Binding a bacterial cupin with a helical minibinder

The site on this target, a bacterial cupin type-2 domain-containing protein, poses a problem of mixed chemistry. Its strands and loops put charged, polar and hydrophobic side chains close together, so a binder has to cover nonpolar surface while compensating any polar group it takes out of water. All structures and outcomes here are computed, not measured, so read every effect on binding as a prediction.

Target sequence: MSDPRVIRREEVDSVQRAPGVSVASSVTKEVGATEISSGITTFQAGTSNTTHYHNAEESVIVIEGEGILMINGEENHVRQYDAAFITPGTDHRLINTGEVPFKIAWSYATVDVTRTLVDE

Starting binder sequence: MSFYEIELEAAIELVEEMAKNKGFKDYPLSVQNELLQDLKFALKRAIKKGDKKKIAEILSAIKLLDPESYREEVIKYLKQ

Modelled complex:
């Protein structure tokens, strides 16, 4: 019973998942989504997340800056407007090795995404 | 300090902030679930290392975030 709507950036609180790493979850179960979720993660210079995998397909589009996307241990340099298709169960990690913000727009093919960390 | 350790410390601090300030309902369920999964992973790792201080810290965060998961994890830990 949810209507289509614009989710304004100022309505979305950013969550600091680590120093210099923020997540803004825009399309969520809470706004009425049932099949997809999406948002933006910003990595400040010299920051990264931890290697992990998900339970659903993930689409990543770089909207600002550039960085390294590790997929199954392989380095892939990605820059503005590059896209990555990440399958369920695939180990991946994003790294900002640069000096400017690295911003990605992500989407999951679920509203119930899980994250499983991988020991390195 | 590794990025993993930085991210774990941030997760614990975030859970504590959520419990103190706005409550968990003001955060997307996906964020709450991700934090819980990260804490459970960290707990297994701390138990494997025998790091009692870290075990206690992580269990405290799990208790704040999801009391049912806390009870389950404590039972598993005590049965070892």

The binder has 80 residues and meets the target through its first two helices and the loop between them. Each step edits the working design, the best binder so far, which at first is the starting sequence. Edited positions always belong to the binder.

Step 1. Phe41Lys replaces a ring on helix 2 that rests against target Leu117 and Asp119. With this edit, the binder's predicted hold on the target loosens sharply. No reliable bound arrangement emerges. Lysine could in principle pair with the aspartate, but that apparently cannot repay the loss of a broad nonpolar face against the leucine. Phe41 stays.

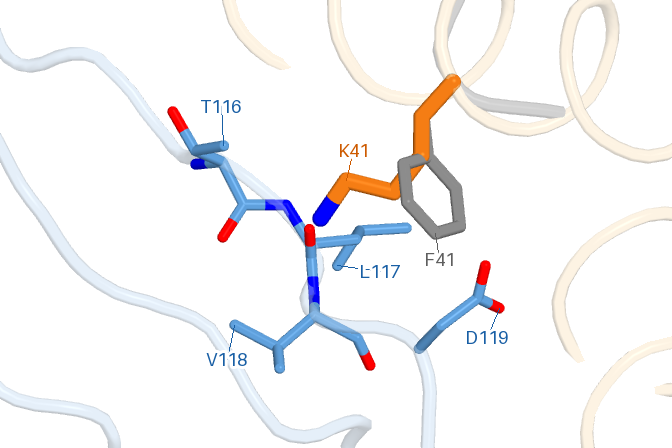
Phe41Lys is overlaid on the earlier pose, with the old side chain gray, the new one orange, and target Thr116, Leu117, Val118 and Asp119 blue. Each close-up shows one of several predicted models, with close polar atoms joined by dashes; the text counts only contacts that most of the models share.

Step 2. Ala10Glu + Tyr27Asp changes a helix 1 residue touching target Ala18 and a loop residue lying against target Val15. In silico, the pair should greatly lower affinity, and it is dropped. The binder can no longer be placed with confidence. Both edits bring carboxylates to nonpolar contacts, where shedding water is probably costly, but their effects cannot be separated.

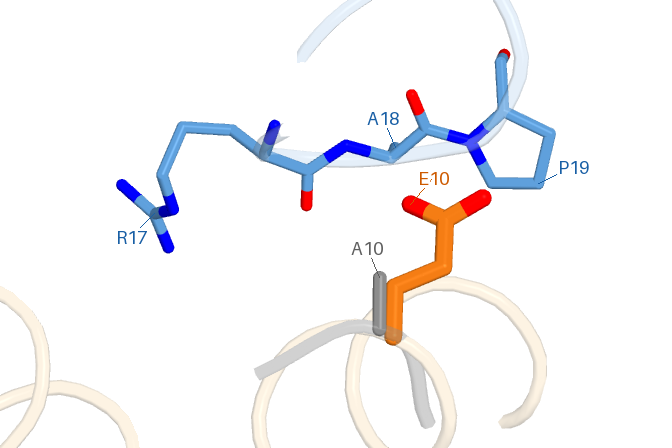
Ala10Glu is overlaid on the earlier pose beside target Arg17, Ala18 and Pro19.

Step 3. Pro28Lys alters a loop residue that only grazes target Ser25, Thr28 and Glu30. Under this edit, computed affinity moves far downward, and the binding geometry becomes uncertain. Such light contacts do not explain the loss. Proline restricts the backbone, so it may shape the loop leading into helix 2. It is retained.

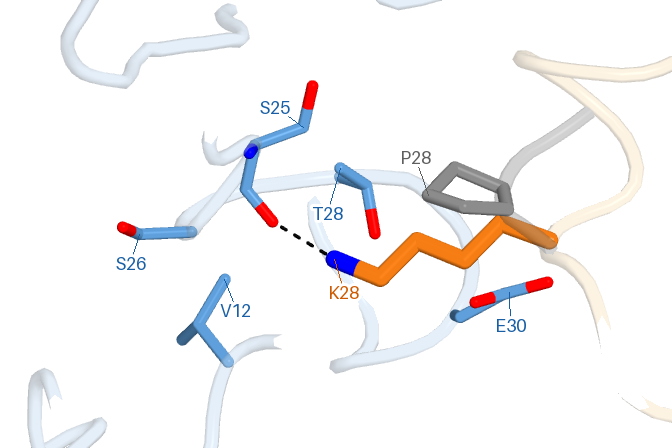
Pro28Lys is shown with target Ser25, Ser26, Thr28 and Glu30.

Step 4. Glu7Val replaces a helix 1 glutamate that hydrogen-bonds to the side chain and backbone of target Thr50 and forms a salt bridge with target Arg115. After the edit, the binder is predicted to hold on far more loosely than the working design, which stands. The variant has no dependable pose. Valine offers neither charge nor side-chain hydrogen bonds, which likely leaves those target groups without a partner.

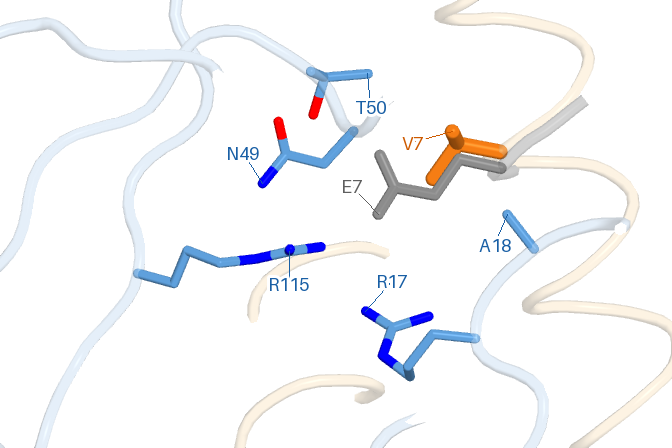
Glu7Val appears among target Arg17, Asn49, Thr50 and Arg115.

Step 5. Ile6Gly + Glu7Arg changes the isoleucine against target Pro19 and the glutamate linking target Thr50 and Arg115. With both edits, the modelled hold weakens greatly, and neither is kept. The new contacts cannot be assigned reliably. Arginine may be repelled by target Arg115, while glycine removes packing and tends to destabilize helices; either could contribute.

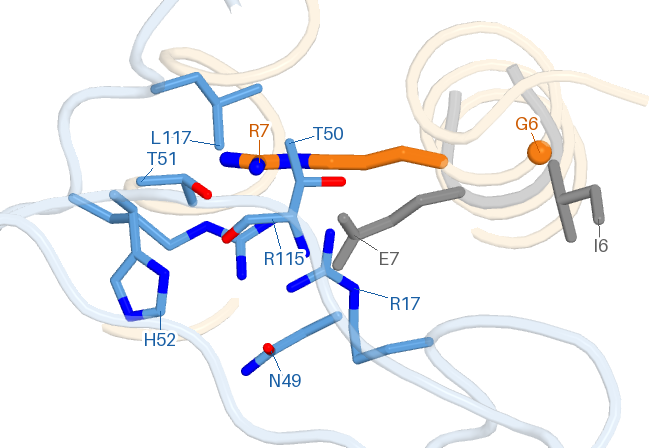
Ile6Gly + Glu7Arg is overlaid on the earlier pose near target Arg17, Thr50 and Arg115.

Step 6. Val31Leu lengthens a helix 2 side chain that hardly reaches target Val15 and Ser25. In silico, this should raise affinity for the target. Leu31 now sits against target Val15, joining binder Leu14 and Tyr27 around it. The extra carbon plausibly closes a gap in this hydrophobic cluster without burying a polar group. The variant becomes the working design.

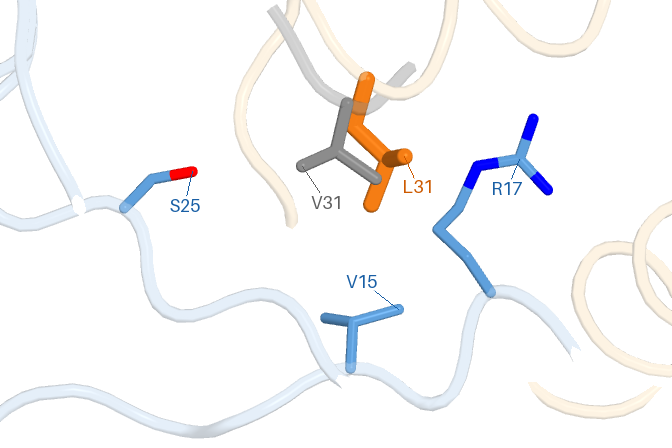
Val31Leu is shown beside target Val15, Arg17 and Ser25.

Step 7. Glu7Gln puts an amide in place of the carboxylate that engages target Thr50 and Arg115. Under this edit, predicted affinity falls steeply. Gln7 only brushes these residues and their neighbours, and binder Tyr4 loses its contact with target Leu117. Since glutamine is nearly the same size as glutamate, the charge seems to be what matters, in agreement with the valine and arginine variants. Glu7 stays.

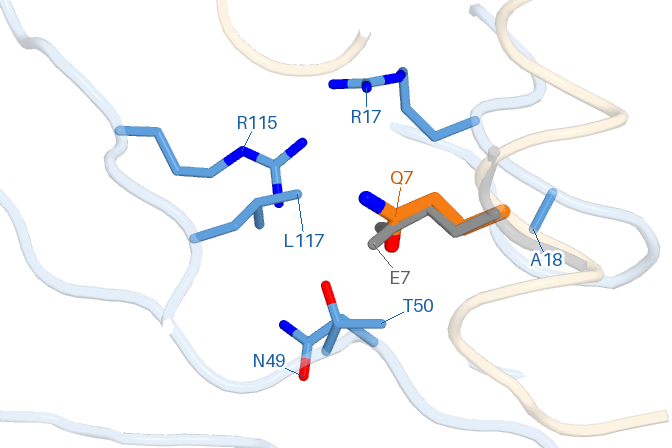
Glu7Gln appears with target Asn49, Thr50, Arg115 and Leu117.

Step 8. Leu14Val shortens a helix 1 residue in contact with target Val15. After this edit, the binder is expected to hold on much more loosely than the working design, so leucine remains. Val14 still meets target Val15, binder Glu7 gains a hydrogen bond to the backbone of target Thr50, and binder Pro28 settles against target Thr28. These contacts do not account for the result. Valine's branching next to the backbone may suit the helix poorly, or it may fill the cluster less completely.

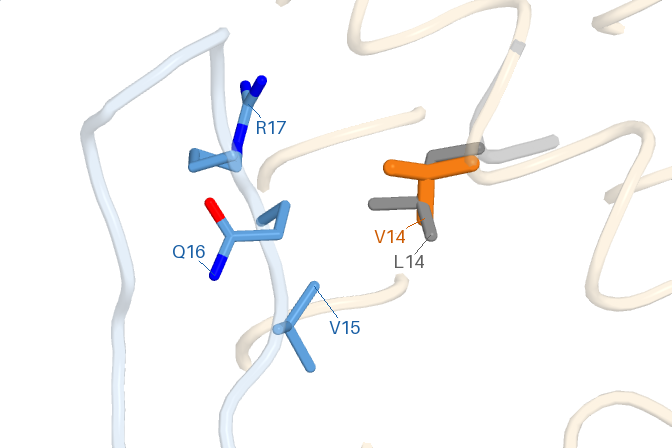
Leu14Val is shown against target Val15, Gln16 and Arg17.

Step 9. Leu35Tyr places an aromatic ring at a helix 2 position that just skims target Arg17. With this edit, the computed hold loosens greatly, and no trustworthy complex results. Leucine has little direct contact to lose, so the larger ring may instead disturb the binder's own packing or crowd the nearby salt bridges. The edit is set aside.

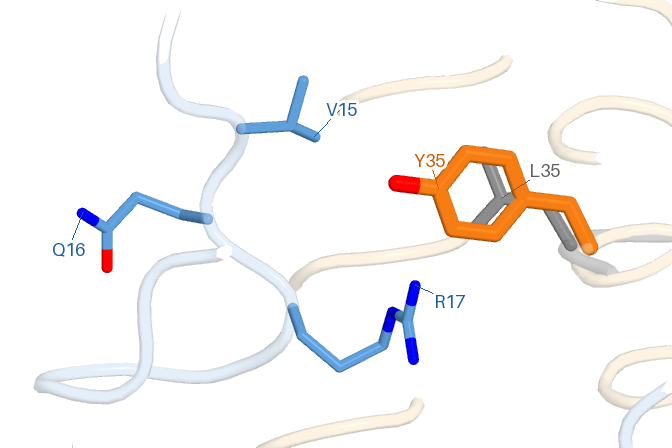
Leu35Tyr appears near target Val15, Gln16 and Arg17.

Step 10. Tyr4Leu + Asp38Gln edits both interface helices. Tyr4 lies against target Thr50 and Leu117, while Asp38 forms salt bridges with target Arg17 and Arg115 and also touches that leucine. In silico, the pair should lower affinity, and it is not carried forward. The binder takes a different pose, with Leu4 scarcely reaching target Arg115, and Gln38 contacting target Thr114 and hydrogen-bonding to target Thr116. Lost ring packing, lost charge pairing or both may underlie the shift.

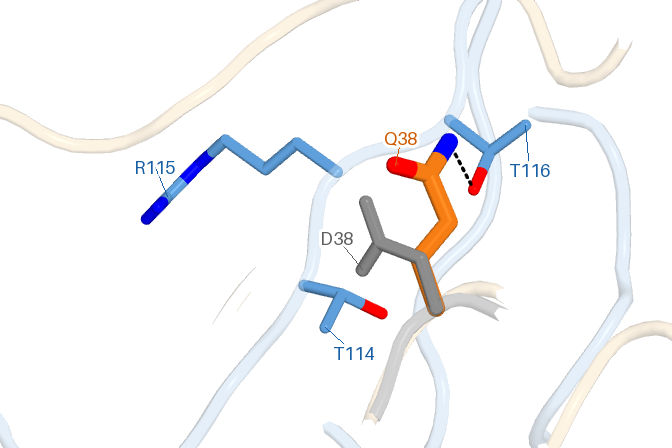
Asp38Gln is shown with target Thr114, Arg115 and Thr116, the old binder overlaid on the new pose.

Step 11. Leu29Ser changes a residue at the start of helix 2 whose backbone hydrogen-bonds to target Glu30. Under this edit, predicted affinity moves upward. Ser29 keeps the backbone bond and adds a side-chain hydrogen bond to the same glutamate. A small hydroxyl donor probably suits this charged neighbour better than a hydrocarbon does. Ser29 joins Leu31 in the working design.

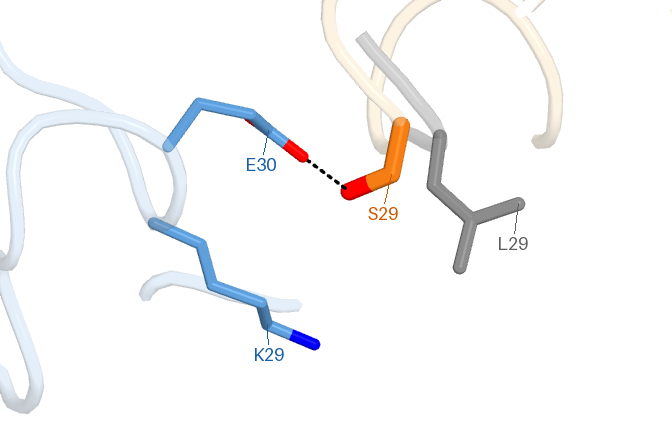
Leu29Ser is shown beside target Lys29 and Glu30.

Step 12. Glu34Arg + Asp38Glu alters the helix 2 acids that each pair with target Arg17 and Arg115. After these edits, the modelled binder holds on far more loosely than the working design, and its placement is unresolved. Arg34 would bring positive charge toward the target arginines, and the longer Glu38 may misplace its carboxylate. Repulsion is a plausible cause, but neither edit is tested alone. Both are discarded.

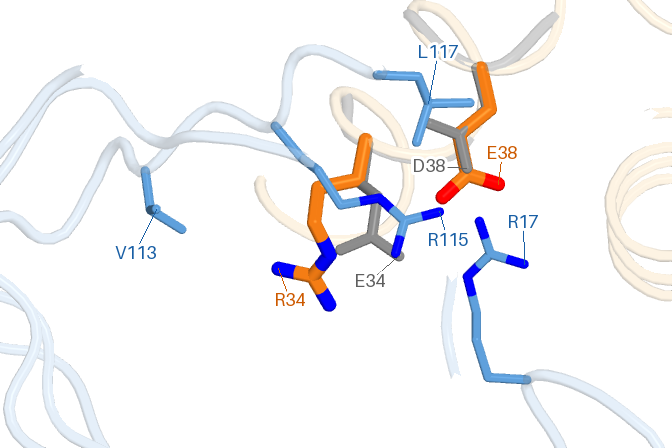
Glu34Arg + Asp38Glu is overlaid on the earlier pose with target Arg17, Val113, Arg115 and Leu117.

Step 13. Asp38Trp substitutes an indole for the acid that meets target Arg17, Arg115 and Leu117. With this edit, the predicted hold slackens severely, leaving no credible pose. Tryptophan can stack against arginine in other settings, but here it removes a countercharge and is probably too bulky as well. Asp38 stays.

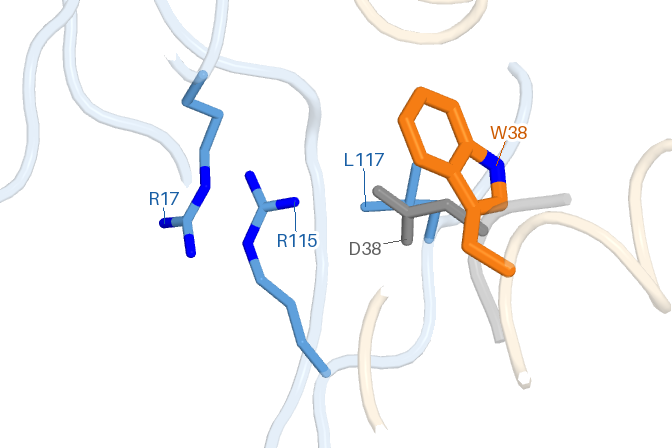
Asp38Trp appears among target Arg17, Arg115 and Leu117.

Step 14. Phe3Glu + Phe41Ile replaces a helix 1 ring on target Gly46, Thr47 and Ser48 and a helix 2 ring on target Leu117, Val118 and Asp119. In silico, this should lower affinity greatly, so the working design stands. Glu3 makes a salt bridge with target Arg93 and a backbone hydrogen bond to target Thr50, while Ile41 contacts target Thr116 instead of the ring's former partners. Binder Tyr4 gains contact with target Asp119, and binder Glu7 with target Thr50 and Leu117. Losing the ring at position 41 may outweigh these additions, as step 1 suggests, though Glu3 could share the blame.

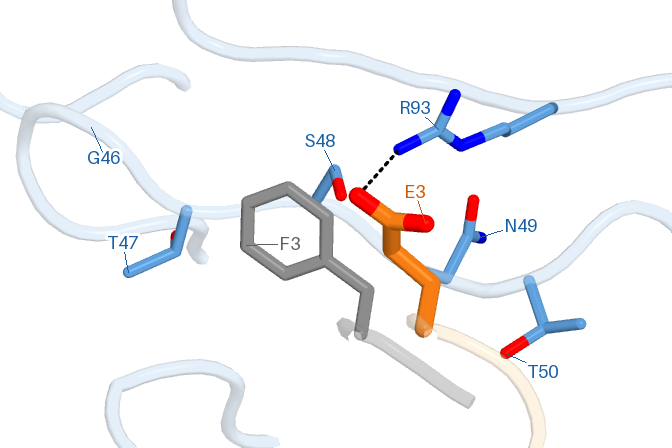
Phe3Glu is shown with target Gly46, Thr47, Ser48, Thr50 and Arg93.

Step 15. Phe41Lys returns, now in a binder carrying Ser29 and Leu31, where the ring covers target Leu117, Val118 and Asp119. Under this edit, computed affinity again drops a long way, with no well-defined binding mode. The gains elsewhere apparently cannot replace this aromatic contact, and Phe41 is retained.

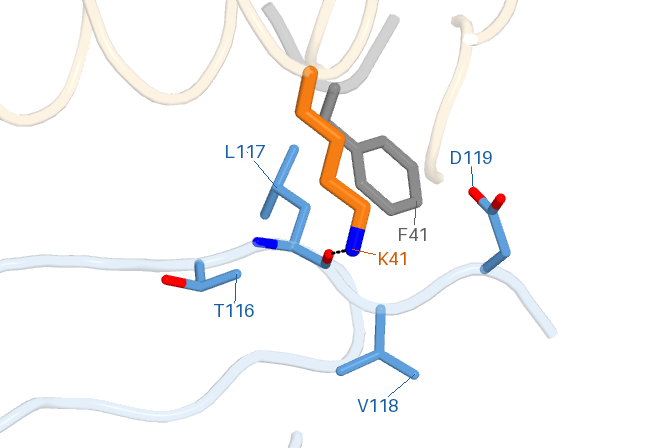
Phe41Lys appears beside target Thr116, Leu117, Val118 and Asp119.

Step 16. Asp38Asn swaps the acid facing target Arg17, Arg115 and Leu117 for an amide of similar shape. After this edit, the binder is predicted to hold on far more loosely than the working design, and its position on the target is unclear. Bulk hardly changes, so the missing negative charge is the likely cause, a loss shared by the glutamine and tryptophan variants. The aspartate remains.

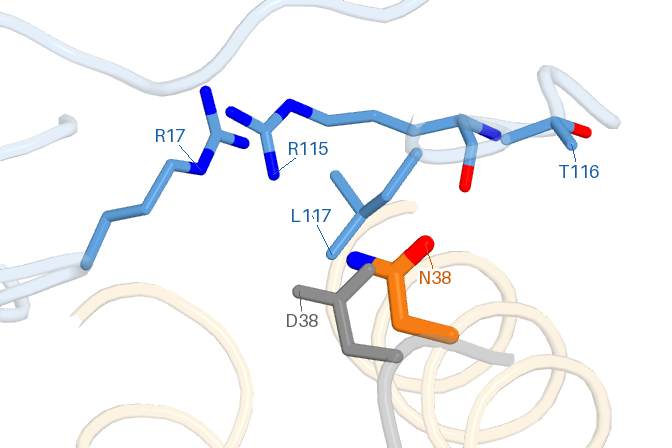
Asp38Asn is shown with target Arg17, Arg115, Thr116 and Leu117.

Step 17. Asn33Tyr enlarges a helix 2 residue in glancing contact with target Val113 and Thr114. With this edit, the expected hold loosens, so asparagine is kept. Tyr33 merely grazes target Val113. The ring seems to add bulk without useful packing, although the contacts give no clear reason for the decline.

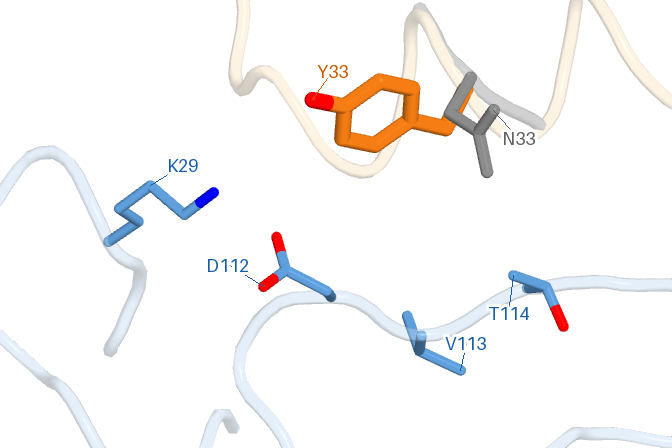
Asn33Tyr appears near target Lys29, Asp112, Val113 and Thr114.

Step 18. Phe3Ala + Ile6Lys changes the ring lying on target Gly46, Thr47 and Ser48 and the isoleucine against target Pro19. In silico, the pair should raise affinity, and both edits enter the working design. Ala3 touches the target only lightly, while Lys6 preserves the contact with target Pro19. The backbone of binder Tyr4 gains a hydrogen bond to target Thr50, and binder Ala10 moves from target Ala18 to target Arg17. A smaller residue at position 3 may let helix 1 settle differently, while lysine's methylene chain can stand in for isoleucine. Neither edit can be credited alone.

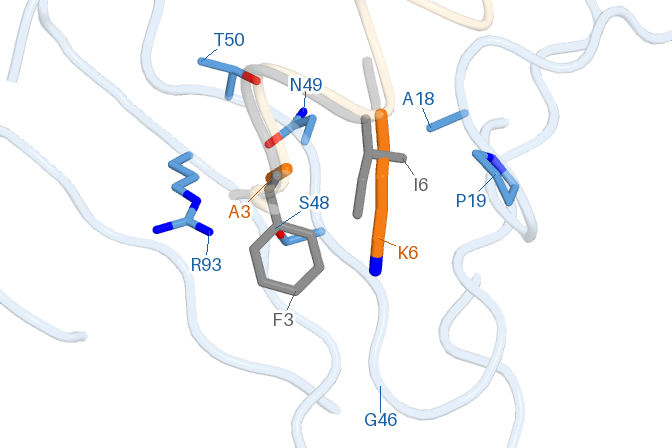
Phe3Ala + Ile6Lys is shown with target Ala18, Pro19, Ser48, Thr50 and Arg93.

The best design of the series carries Phe3Ala + Ile6Lys + Leu29Ser + Val31Leu. It is predicted to bind far better than the starting binder, and its interface is modelled with confidence.

Final binder sequence: MSAYEKELEAAIELVEEMAKNKGFKDYPSSLQNELLQDLKFALKRAIKKGDKKKIAEILSAIKLLDPESYREEVIKYLKQ

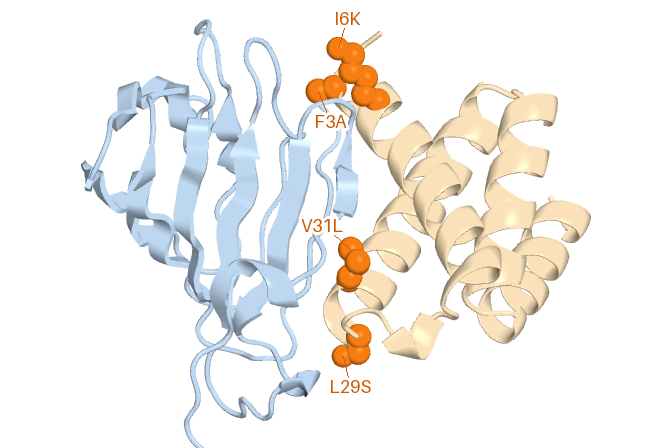
The whole final complex shows the target in pale blue and the binder in pale orange, with side chains that differ from the start as orange spheres.

For this target, the predictions favor an acidic centre flanked by hydrophobic contacts. Binder Glu7 engages target Thr50 and Arg115, while binder Glu34 and Asp38 pair with target Arg17 and Arg115. The case for charge is clearest at positions 7 and 38, where even the matching amides fare badly; position 34 is changed only in combination.

On the flanks, they favor binder Phe41 over target Leu117, Val118 and Asp119, and a cluster of binder Leu14, Tyr27 and Leu31 around target Val15, with leucine preferred to valine at both 14 and 31. Binder Pro28 is worth keeping, followed by a small hydrogen-bond donor at 29 for target Glu30. On helix 1, Ala3 and Lys6 are favored as a pair. Binder Tyr4, Ala10 and Arg45, the last paired with target Asp119, also line the interface, though their individual contributions are untested.

The predictions argue against neutralizing or reversing the binder's central acids, putting charge in place of Phe41 or Pro28, and adding bulky rings at positions 33, 35 or 38.